User: The target is a NIPSNAP family protein from Eubacteriaceae bacterium.

Target sequence: MVYEMRIYHIAAGKRKELENRFQNVTFSLLEKHGIEVCDYWLDEEGKTLCYICRFGDSAMRNGQWEAFKTDPEWKAAKAKSEEKGALVDKIESYVVMRPDYIRPLWKE

Starting antibody Fv: VH: QVQLQQPGAELVMPGASVKLSCKASGYTFTDHSMHWVKQRPGEGLEWIGEIIIFIDLTNDNQKFKGKATLTVDKSSSTAYMQLSSLTSEDSAVYYCARDVYSARRSRNMDYWGQGTSVTVSS VL: DIQMTQSPSSLSASLGGKVTITCKASQDIFFTLAWYQHKPGKGPRLLIHYASNLAPGIPSRFSGSGSGRDYSFSISNLEPVDIATYYCLQQAGTYTFGAGTKLELK

The two are predicted to dock like this:
Amino acid sequence: MVYEMRIYHIAAGKRKELENRFQNVTFSLLEKHGIEVCDYWLDEEGKTLCYICRFGDSAMRNGQWEAFKTDPEWKAAKAKSEEKGALVDKIESYVVMRPDYIRPLWKE
Amino acid sequence: QVQLQQPGAELVMPGASVKLSCKASGYTFTDHSMHWVKQRPGEGLEWIGEIIIFIDLTNDNQKFKGKATLTVDKSSSTAYMQLSSLTSEDSAVYYCARDVYSARRSRNMDYWGQGTSVTVSS
Amino acid sequence: DIQMTQSPSSLSASLGGKVTITCKASQDIFFTLAWYQHKPGKGPRLLIHYASNLAPGIPSRFSGSGSGRDYSFSISNLEPVDIATYYCLQQAGTYTFGAGTKLELK
């Protein structure tokens, strides 16, 4: 099991557009390509959006992201939503793993 | 409460066009996509397409390319589907349906209109 | 495009009984499958989403399961109000309905 933490630095004034793209496009296309979102957060000031996703292994991760990135539906939505400028300034990505001694201590 | 209002029936001539309406209320129209679904008499459901309203972008079933055109009027919270070059094969019930992304990991068509029955006279 | 094969095309069952309907996709769809109930003169009603999650207000006698390409839907303790046509819908990319299953009472 491979986990990835993604951190989106939201462009000034683009919070609502980014949230709407996630809700109407991005989550569905992640699911279409088997990219399982574990959890999803927005900071209180609306400047940072982050989520954790998971994959069966690194080869699956690579293939699933490539399929997502080249999906014509994603390309069209990204282009349309960003006609007046990018929605994010930067995306950070960290491939992470849960150590065997750690279990989630929270309720879902 | 969420409602999608559709006219009950449309009678149209072969070769003409018709513009079907779906008026939404009870939610923020631009925060959701709108789908259109066809059912011919005695047949199953067939997906026509969706419009992602916030960005005015359509995702269409290729089978209906050139037949159906999806639009919206954001100011009246109304979705439209125009059917062109009508034939008897276009005689069907046409539904609009809203989708929502569930926190339980799926988009789904959770509210549907009652459907518009289109009859193409012979 | 993804093909959906729904079986059977029709069912006859007794009140209080159980029925099972299946849908097979032509490729992996990663649980992006929903089940709908459709009665004449009304819009379809969402029962199950993400293969196994009950929609709000849907009784627990409805259930869904499956993974990969193979998905199942069941109704336990059949009631007269369950007489309808049932459809699966795959939602990976474009949207494809199964051909439907008519449920009748014996």

All structures and outcomes here are computed predictions, with no measurements behind them.

The first round is H:Ile55→Thr, numbering sequentially along the heavy (H:) and light (L:) chains. Does it gain or lose predicted affinity?

Reply: It loses a great deal of predicted affinity, so the starting design remains the template, the best design so far. H:Ile55, in CDR-H2, rests against Ala77, Lys80 and Ser81 on a target helix. With threonine, the antibody cannot be placed reliably on the target. Threonine keeps the branched shape but is smaller and carries a hydroxyl, which suggests that this spot needs nonpolar bulk.

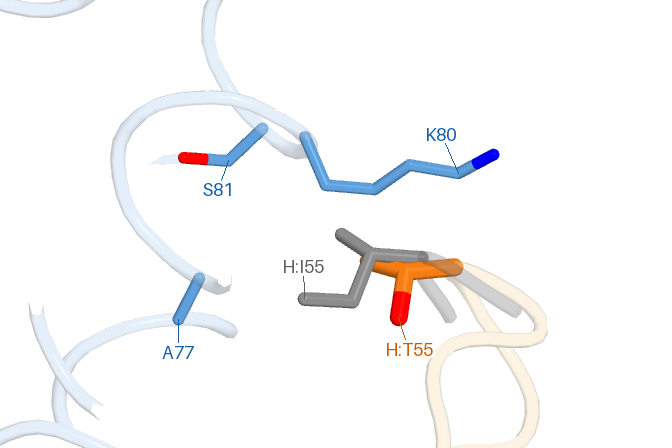
H:Ile55→Thr is laid onto the template's pose near target Ala77, Lys80 and Ser81, with the old side chain gray, the new one orange and target residues blue. Only one of the repeated predictions is pictured each time, with dashes for its possible hydrogen bonds; the text goes by what most predictions agree on, which may be fewer bonds.

User: Does L:Tyr50→Ser help or hurt?

Reply: It hurts predicted binding badly. L:Tyr50, in CDR-L2, only grazes target Glu31, yet the serine variant has no convincing binding mode. So faint a contact does not explain the loss, though the ring may support neighbouring antibody loops.

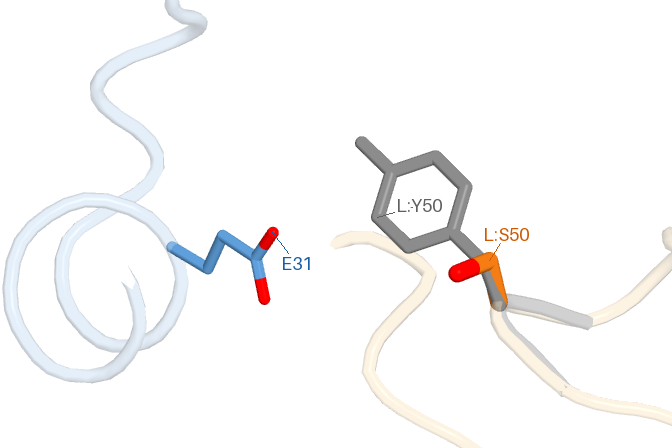
L:Tyr50→Ser is overlaid on the template's pose beside target Glu31.

User: If we make L:Ala92→Glu, do we lose affinity?

Reply: Yes, predicted affinity falls sharply. L:Ala92, in CDR-L3, sits against target Lys32, and with glutamate no dependable complex emerges. An acid might seem a natural partner for that lysine, but target Glu31 is next door and may repel it.

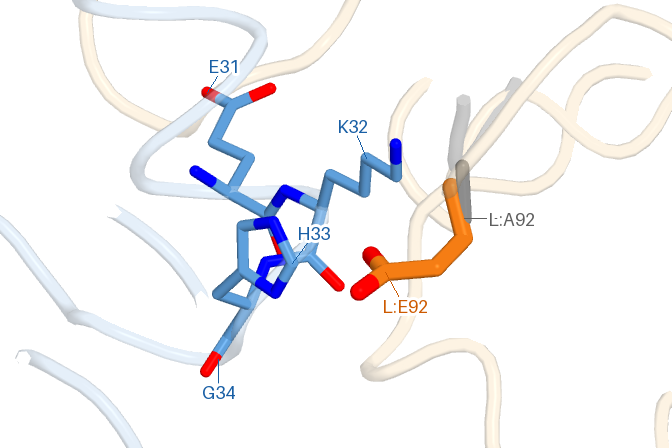
L:Ala92→Glu is laid onto the template's pose near target Glu31, Lys32, His33 and Gly34.

User: Where does the H:Ile55→Glu variant land relative to the template?

Reply: Far below it in the predictions. The isoleucine's fit against target Ala77, Lys80 and Ser81 gives way to an uncertain placement. Any attraction to Lys80 apparently cannot repay the cost of putting a charge where a hydrocarbon side chain lies against the helix.

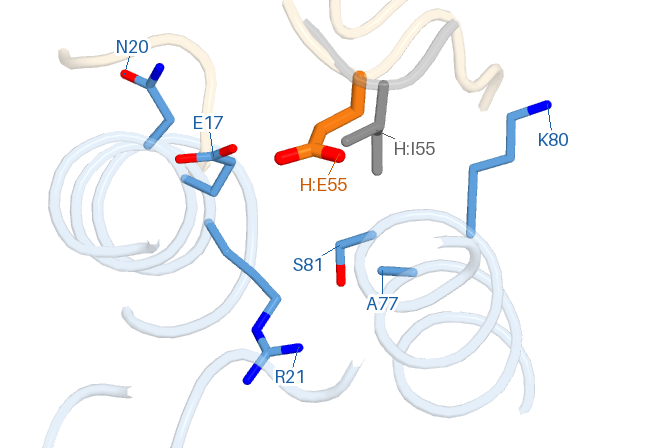
H:Ile55→Glu is superimposed on the template's pose, with target Arg21, Ala77, Lys80 and Ser81 among the residues drawn.

User: Does H:Asn59→His improve binding to the target?

Reply: No, it is predicted to be roughly neutral, and the template keeps asparagine. H:Asn59, in CDR-H2, hydrogen-bonds to target Glu73. Histidine preserves that bond and also leans against the glutamate. Either polar side chain seems able to do the job, and the added contact brings no clear benefit.

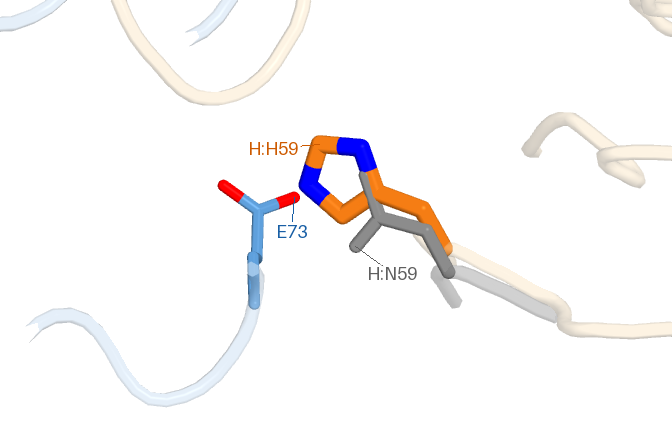
H:Asn59→His is shown with target Glu73.

User: Does binding survive L:Gln91→Arg intact?

Reply: Yes, and predicted binding improves, so this variant becomes the template. L:Gln91, in CDR-L3, has no lasting contact with the target, whereas arginine forms a salt bridge with target Glu31. Its extra reach and positive charge probably let an idle position engage this acidic helix residue.

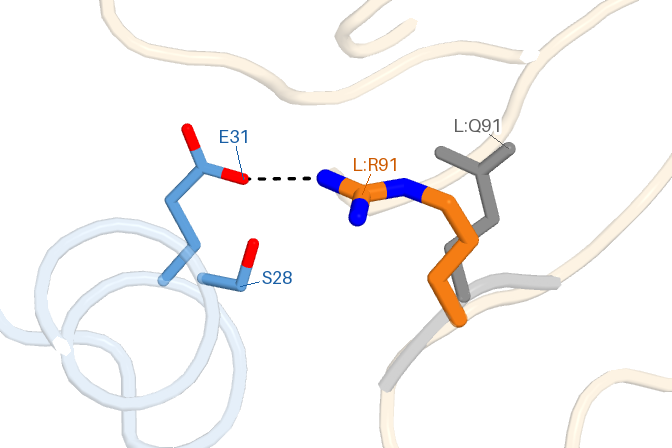
L:Gln91→Arg is shown with target Ser28 and Glu31.

User: Explain whether H:Phe54→Glu gains or loses affinity compared with the template.

Reply: It loses heavily in predicted affinity. H:Phe54, in CDR-H2, lies against target Asn20 and Arg21, and the glutamate variant finds no trustworthy position. A broad ring can cover the flat ends and carbon stems of such side chains. That coverage seems more useful here than an opposite charge offered to Arg21.

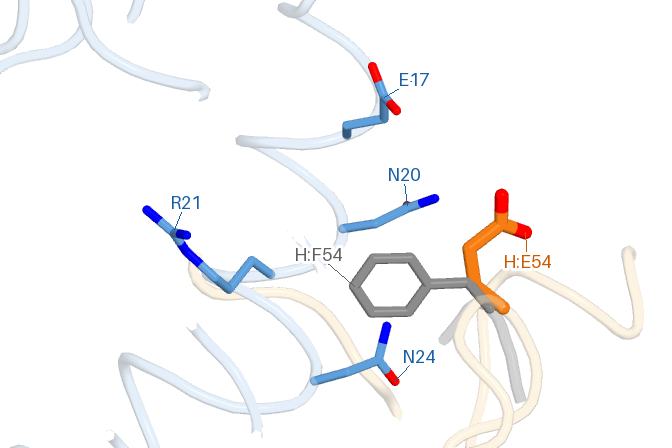
H:Phe54→Glu is laid onto the template's pose near target Glu17, Asn20, Arg21 and Asn24.

User: Does H:Tyr101→Ala help or hurt?

Reply: Neither, as modelled, and the template keeps tyrosine. H:Tyr101, in CDR-H3, presses against target Gln23 and Phe27, while alanine only brushes Gln23 and Asn24.

Other contacts in the loop shift too. H:Arg105 gains a salt bridge with target Glu36 and a hydrogen bond from its own backbone to Glu31, but loses its bond to the backbone of Val37. H:Arg107 loses its hydrogen bond to target Ser28. The gains may offset the losses, or the ring may simply contribute little.

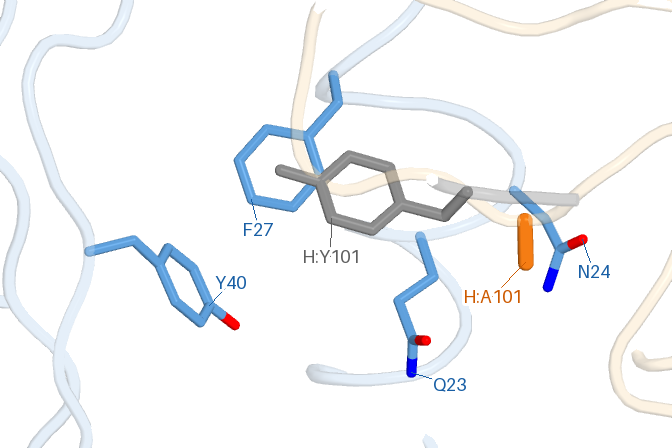
H:Tyr101→Ala is shown with target Gln23, Asn24, Phe27 and Tyr40.

User: If we make L:Thr32→Tyr, do we lose affinity?

Reply: Yes, computed affinity drops steeply. L:Thr32, in CDR-L1, is tucked against target Glu31, and with tyrosine the complex is poorly defined. The much larger ring probably crowds this spot, perhaps disturbing the salt bridge from L:Arg91 to the same glutamate.

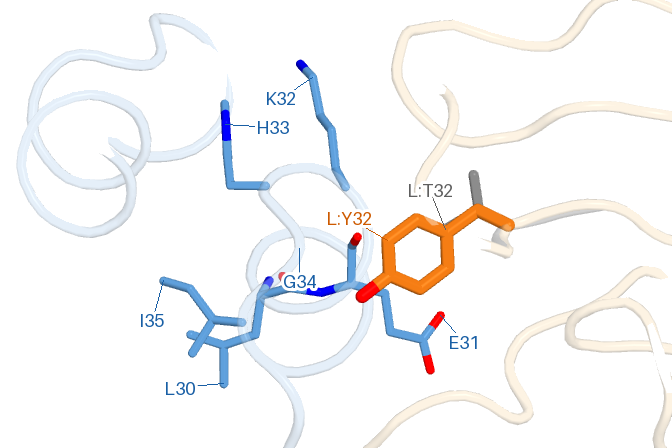
L:Thr32→Tyr is overlaid on the template's pose beside target Leu30 through Ile35.

User: Where does H:Ile55→Arg land relative to the template?

Reply: Far below it in predicted binding. No reliable arrangement replaces the isoleucine's contacts with target Ala77, Lys80 and Ser81. Arginine may be too long or be repelled by Lys80, but since threonine and glutamate also fare badly, losing the nonpolar fit is the simpler inference.

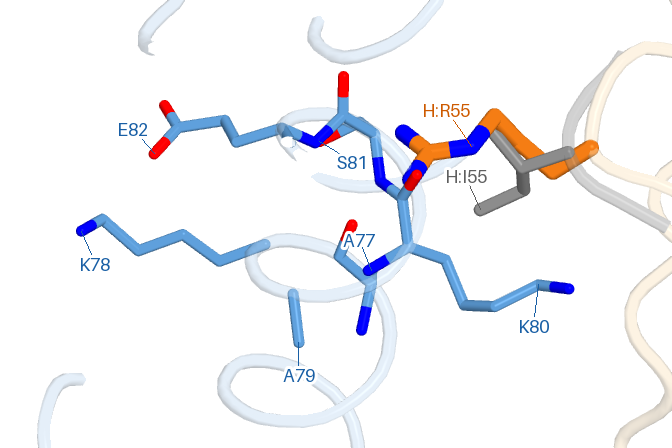
H:Ile55→Arg is laid onto the template's pose beside target Ala77 through Glu82.

User: Does H:Leu57→Asp improve binding?

Reply: No, it makes predicted binding much worse. H:Leu57, in CDR-H2, covers target Ala76 and Ala77, on the helix that H:Ile55 also meets. The aspartate variant cannot be positioned with confidence. Alanine methyl groups offer a carboxylate nothing in exchange for the water it would shed, which likely accounts for the loss.

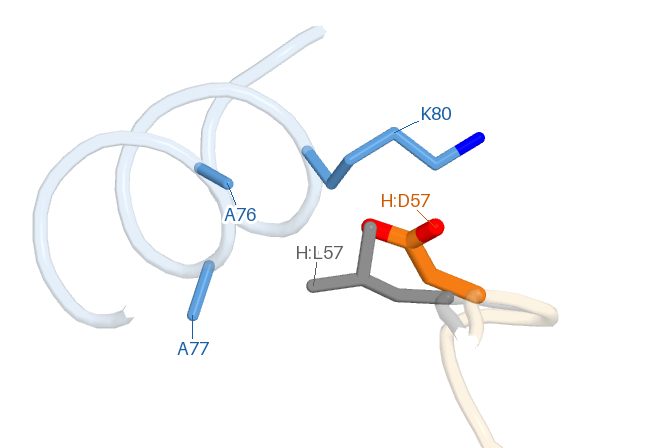
H:Leu57→Asp is superimposed on the template's pose near target Ala76, Ala77 and Lys80.

User: Does binding survive H:Arg107→Pro intact?

Reply: No, it is predicted to weaken severely. H:Arg107, in CDR-H3, lies along target Asn24 and hydrogen-bonds to that residue's backbone and to Ser28. Proline leaves no credible binding mode. It cannot donate those bonds and also restricts the loop's shape, and this round cannot separate the two effects.

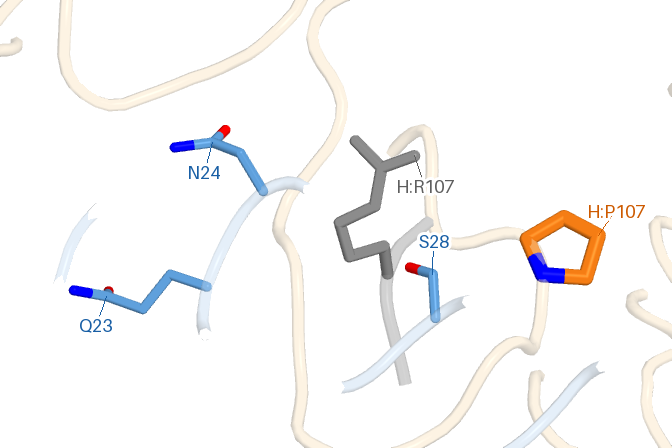
H:Arg107→Pro is laid onto the template's pose near target Gln23, Asn24 and Ser28.

User: Does the H:Ile55→Gln variant gain or lose affinity?

Reply: It loses predicted affinity by a wide margin. Where isoleucine nestles against target Ala77, Lys80 and Ser81, glutamine leaves the antibody's placement unresolved. Glutamine is uncharged and no shorter than isoleucine, so neither charge nor small size alone explains the results here. All four replacements add polarity, which points to a need for a hydrophobic side chain.

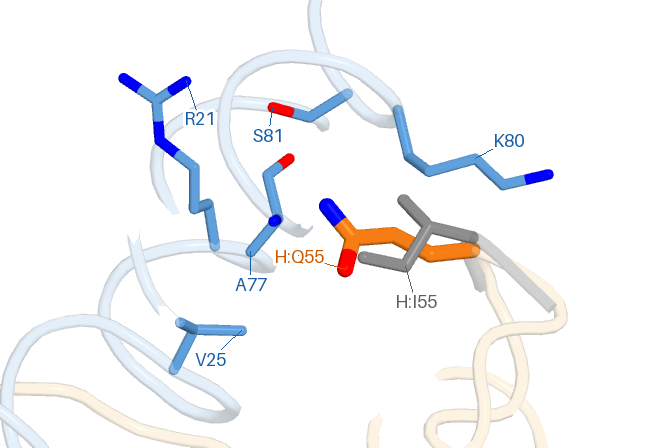
H:Ile55→Gln is overlaid on the template's pose near target Arg21, Val25, Ala77, Lys80 and Ser81.

User: Does H:Ile52→Phe help or hurt?

Reply: It hurts modelled binding greatly. H:Ile52, in CDR-H2, makes a nonpolar contact with target Val25, and the phenylalanine variant yields no well-defined complex. Both side chains are hydrophobic, so the likely problem is shape, with a rigid ring too large for the space isoleucine fills.

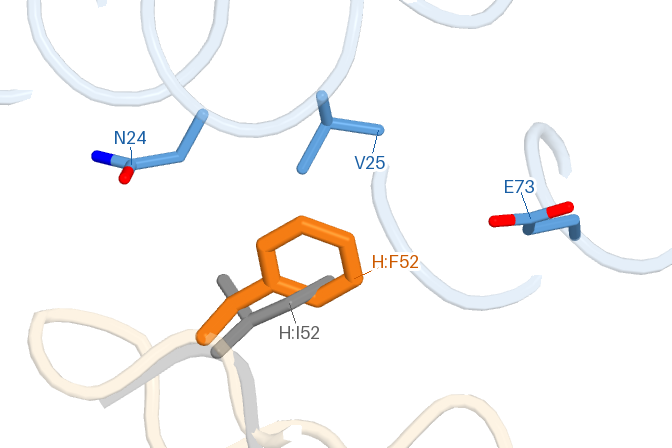
H:Ile52→Phe is shown with target Asn24, Val25 and Glu73.

User: If we make H:Ser33→Asn, do we lose affinity?

Reply: No, we gain predicted affinity, and the replacement joins L:Arg91 in the template. H:Ser33, in CDR-H1, uses its own backbone to hydrogen-bond to target Asn24. Asparagine instead bonds to the backbone of Asn24 and settles against that residue, so the longer amide side chain seems to fit more closely. Elsewhere, L:Phe30 picks up a contact with target Lys32, which may contribute.

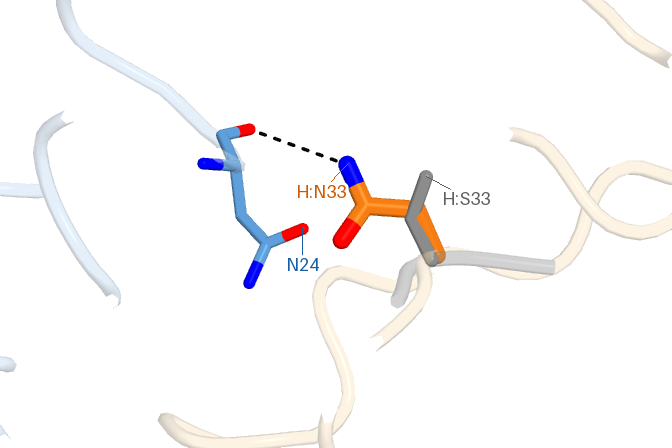
H:Ser33→Asn is shown with target Asn24.

User: Where does L:Ala92→Arg land relative to the template?

Reply: Above it in predicted binding, so it is carried forward. In the template, L:Ala92 only skims target Lys32. Arginine lies along that lysine and hydrogen-bonds to its backbone, while L:Phe30 loses its contacts with target Lys32 and His33.

Two positive residues can meet like this when their carbon stems touch and the arginine's tip reaches a backbone carbonyl. Glutamate cannot donate such a bond, which may partly explain its poor result at this position.

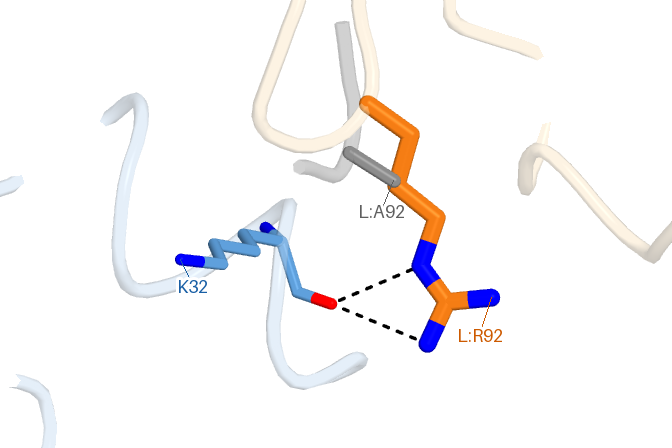
L:Ala92→Arg is shown with target Lys32.

User: Does H:Phe54→Thr improve binding?

Reply: No, it makes predicted binding worse, and phenylalanine stays. The ring spans target Asn20 and Arg21, whereas threonine reaches only Asn20. The backbone of H:Thr30 also loses its hydrogen bond to Asn20. The setback is milder than with glutamate, suggesting that losing the ring is costly and adding a negative charge costs more.

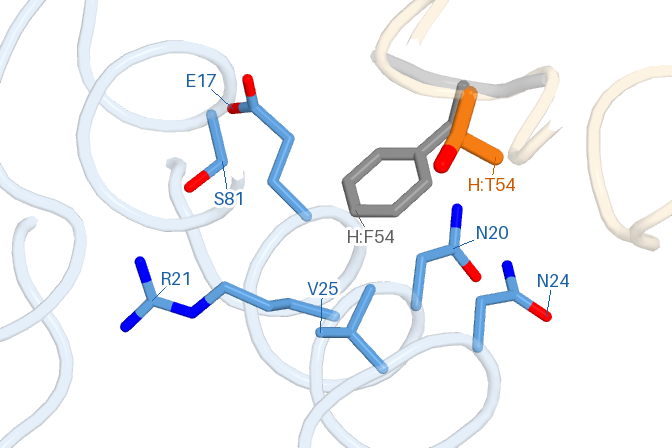
H:Phe54→Thr is shown with target residues including Asn20, Arg21, Asn24 and Val25.

User: Which design is best overall?

Reply: The one combining L:Gln91→Arg, H:Ser33→Asn and L:Ala92→Arg. Its predicted binding is far better than the starting design's, although confidence in the modelled interface is only moderate.

Final sequence: VH: QVQLQQPGAELVMPGASVKLSCKASGYTFTDHNMHWVKQRPGEGLEWIGEIIIFIDLTNDNQKFKGKATLTVDKSSSTAYMQLSSLTSEDSAVYYCARDVYSARRSRNMDYWGQGTSVTVSS VL: DIQMTQSPSSLSASLGGKVTITCKASQDIFFTLAWYQHKPGKGPRLLIHYASNLAPGIPSRFSGSGSGRDYSFSISNLEPVDIATYYCLQRRGTYTFGAGTKLELK

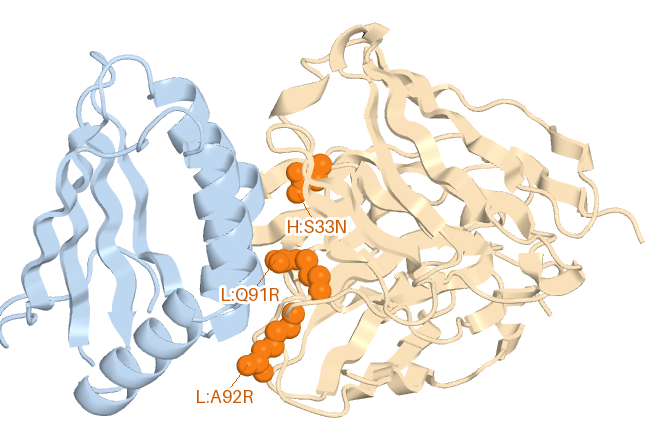
The whole final complex is shown with the target pale blue, the antibody pale orange and the side chains that differ from the start as orange spheres.

User: What does this target want from a binder?

Reply: The predictions favor a hydrophobic, closely fitted CDR-H2. That means H:Ile52 against target Val25, the H:Phe54 ring across Asn20 and Arg21, and aliphatic H:Ile55 and H:Leu57 on the helix face from Ala76 to Ser81.

Around target Asn24, they favor side chains that donate hydrogen bonds to the target's backbone, as H:Asn33 and H:Arg107 do. In CDR-L3 they favor arginines, with L:Arg91 pairing with target Glu31 and L:Arg92 reaching the backbone of Lys32. There is some freedom at H:Asn59, which tolerates histidine, and at H:Tyr101, which tolerates alanine.

They disfavor polar or charged replacements in the hydrophobic CDR-H2 patch, an acid at L:92, large rings at H:52 and L:32, proline at H:107, and trimming L:Tyr50 to serine. In these predictions, a nearby lysine or arginine on the target is not reason enough to add an acid.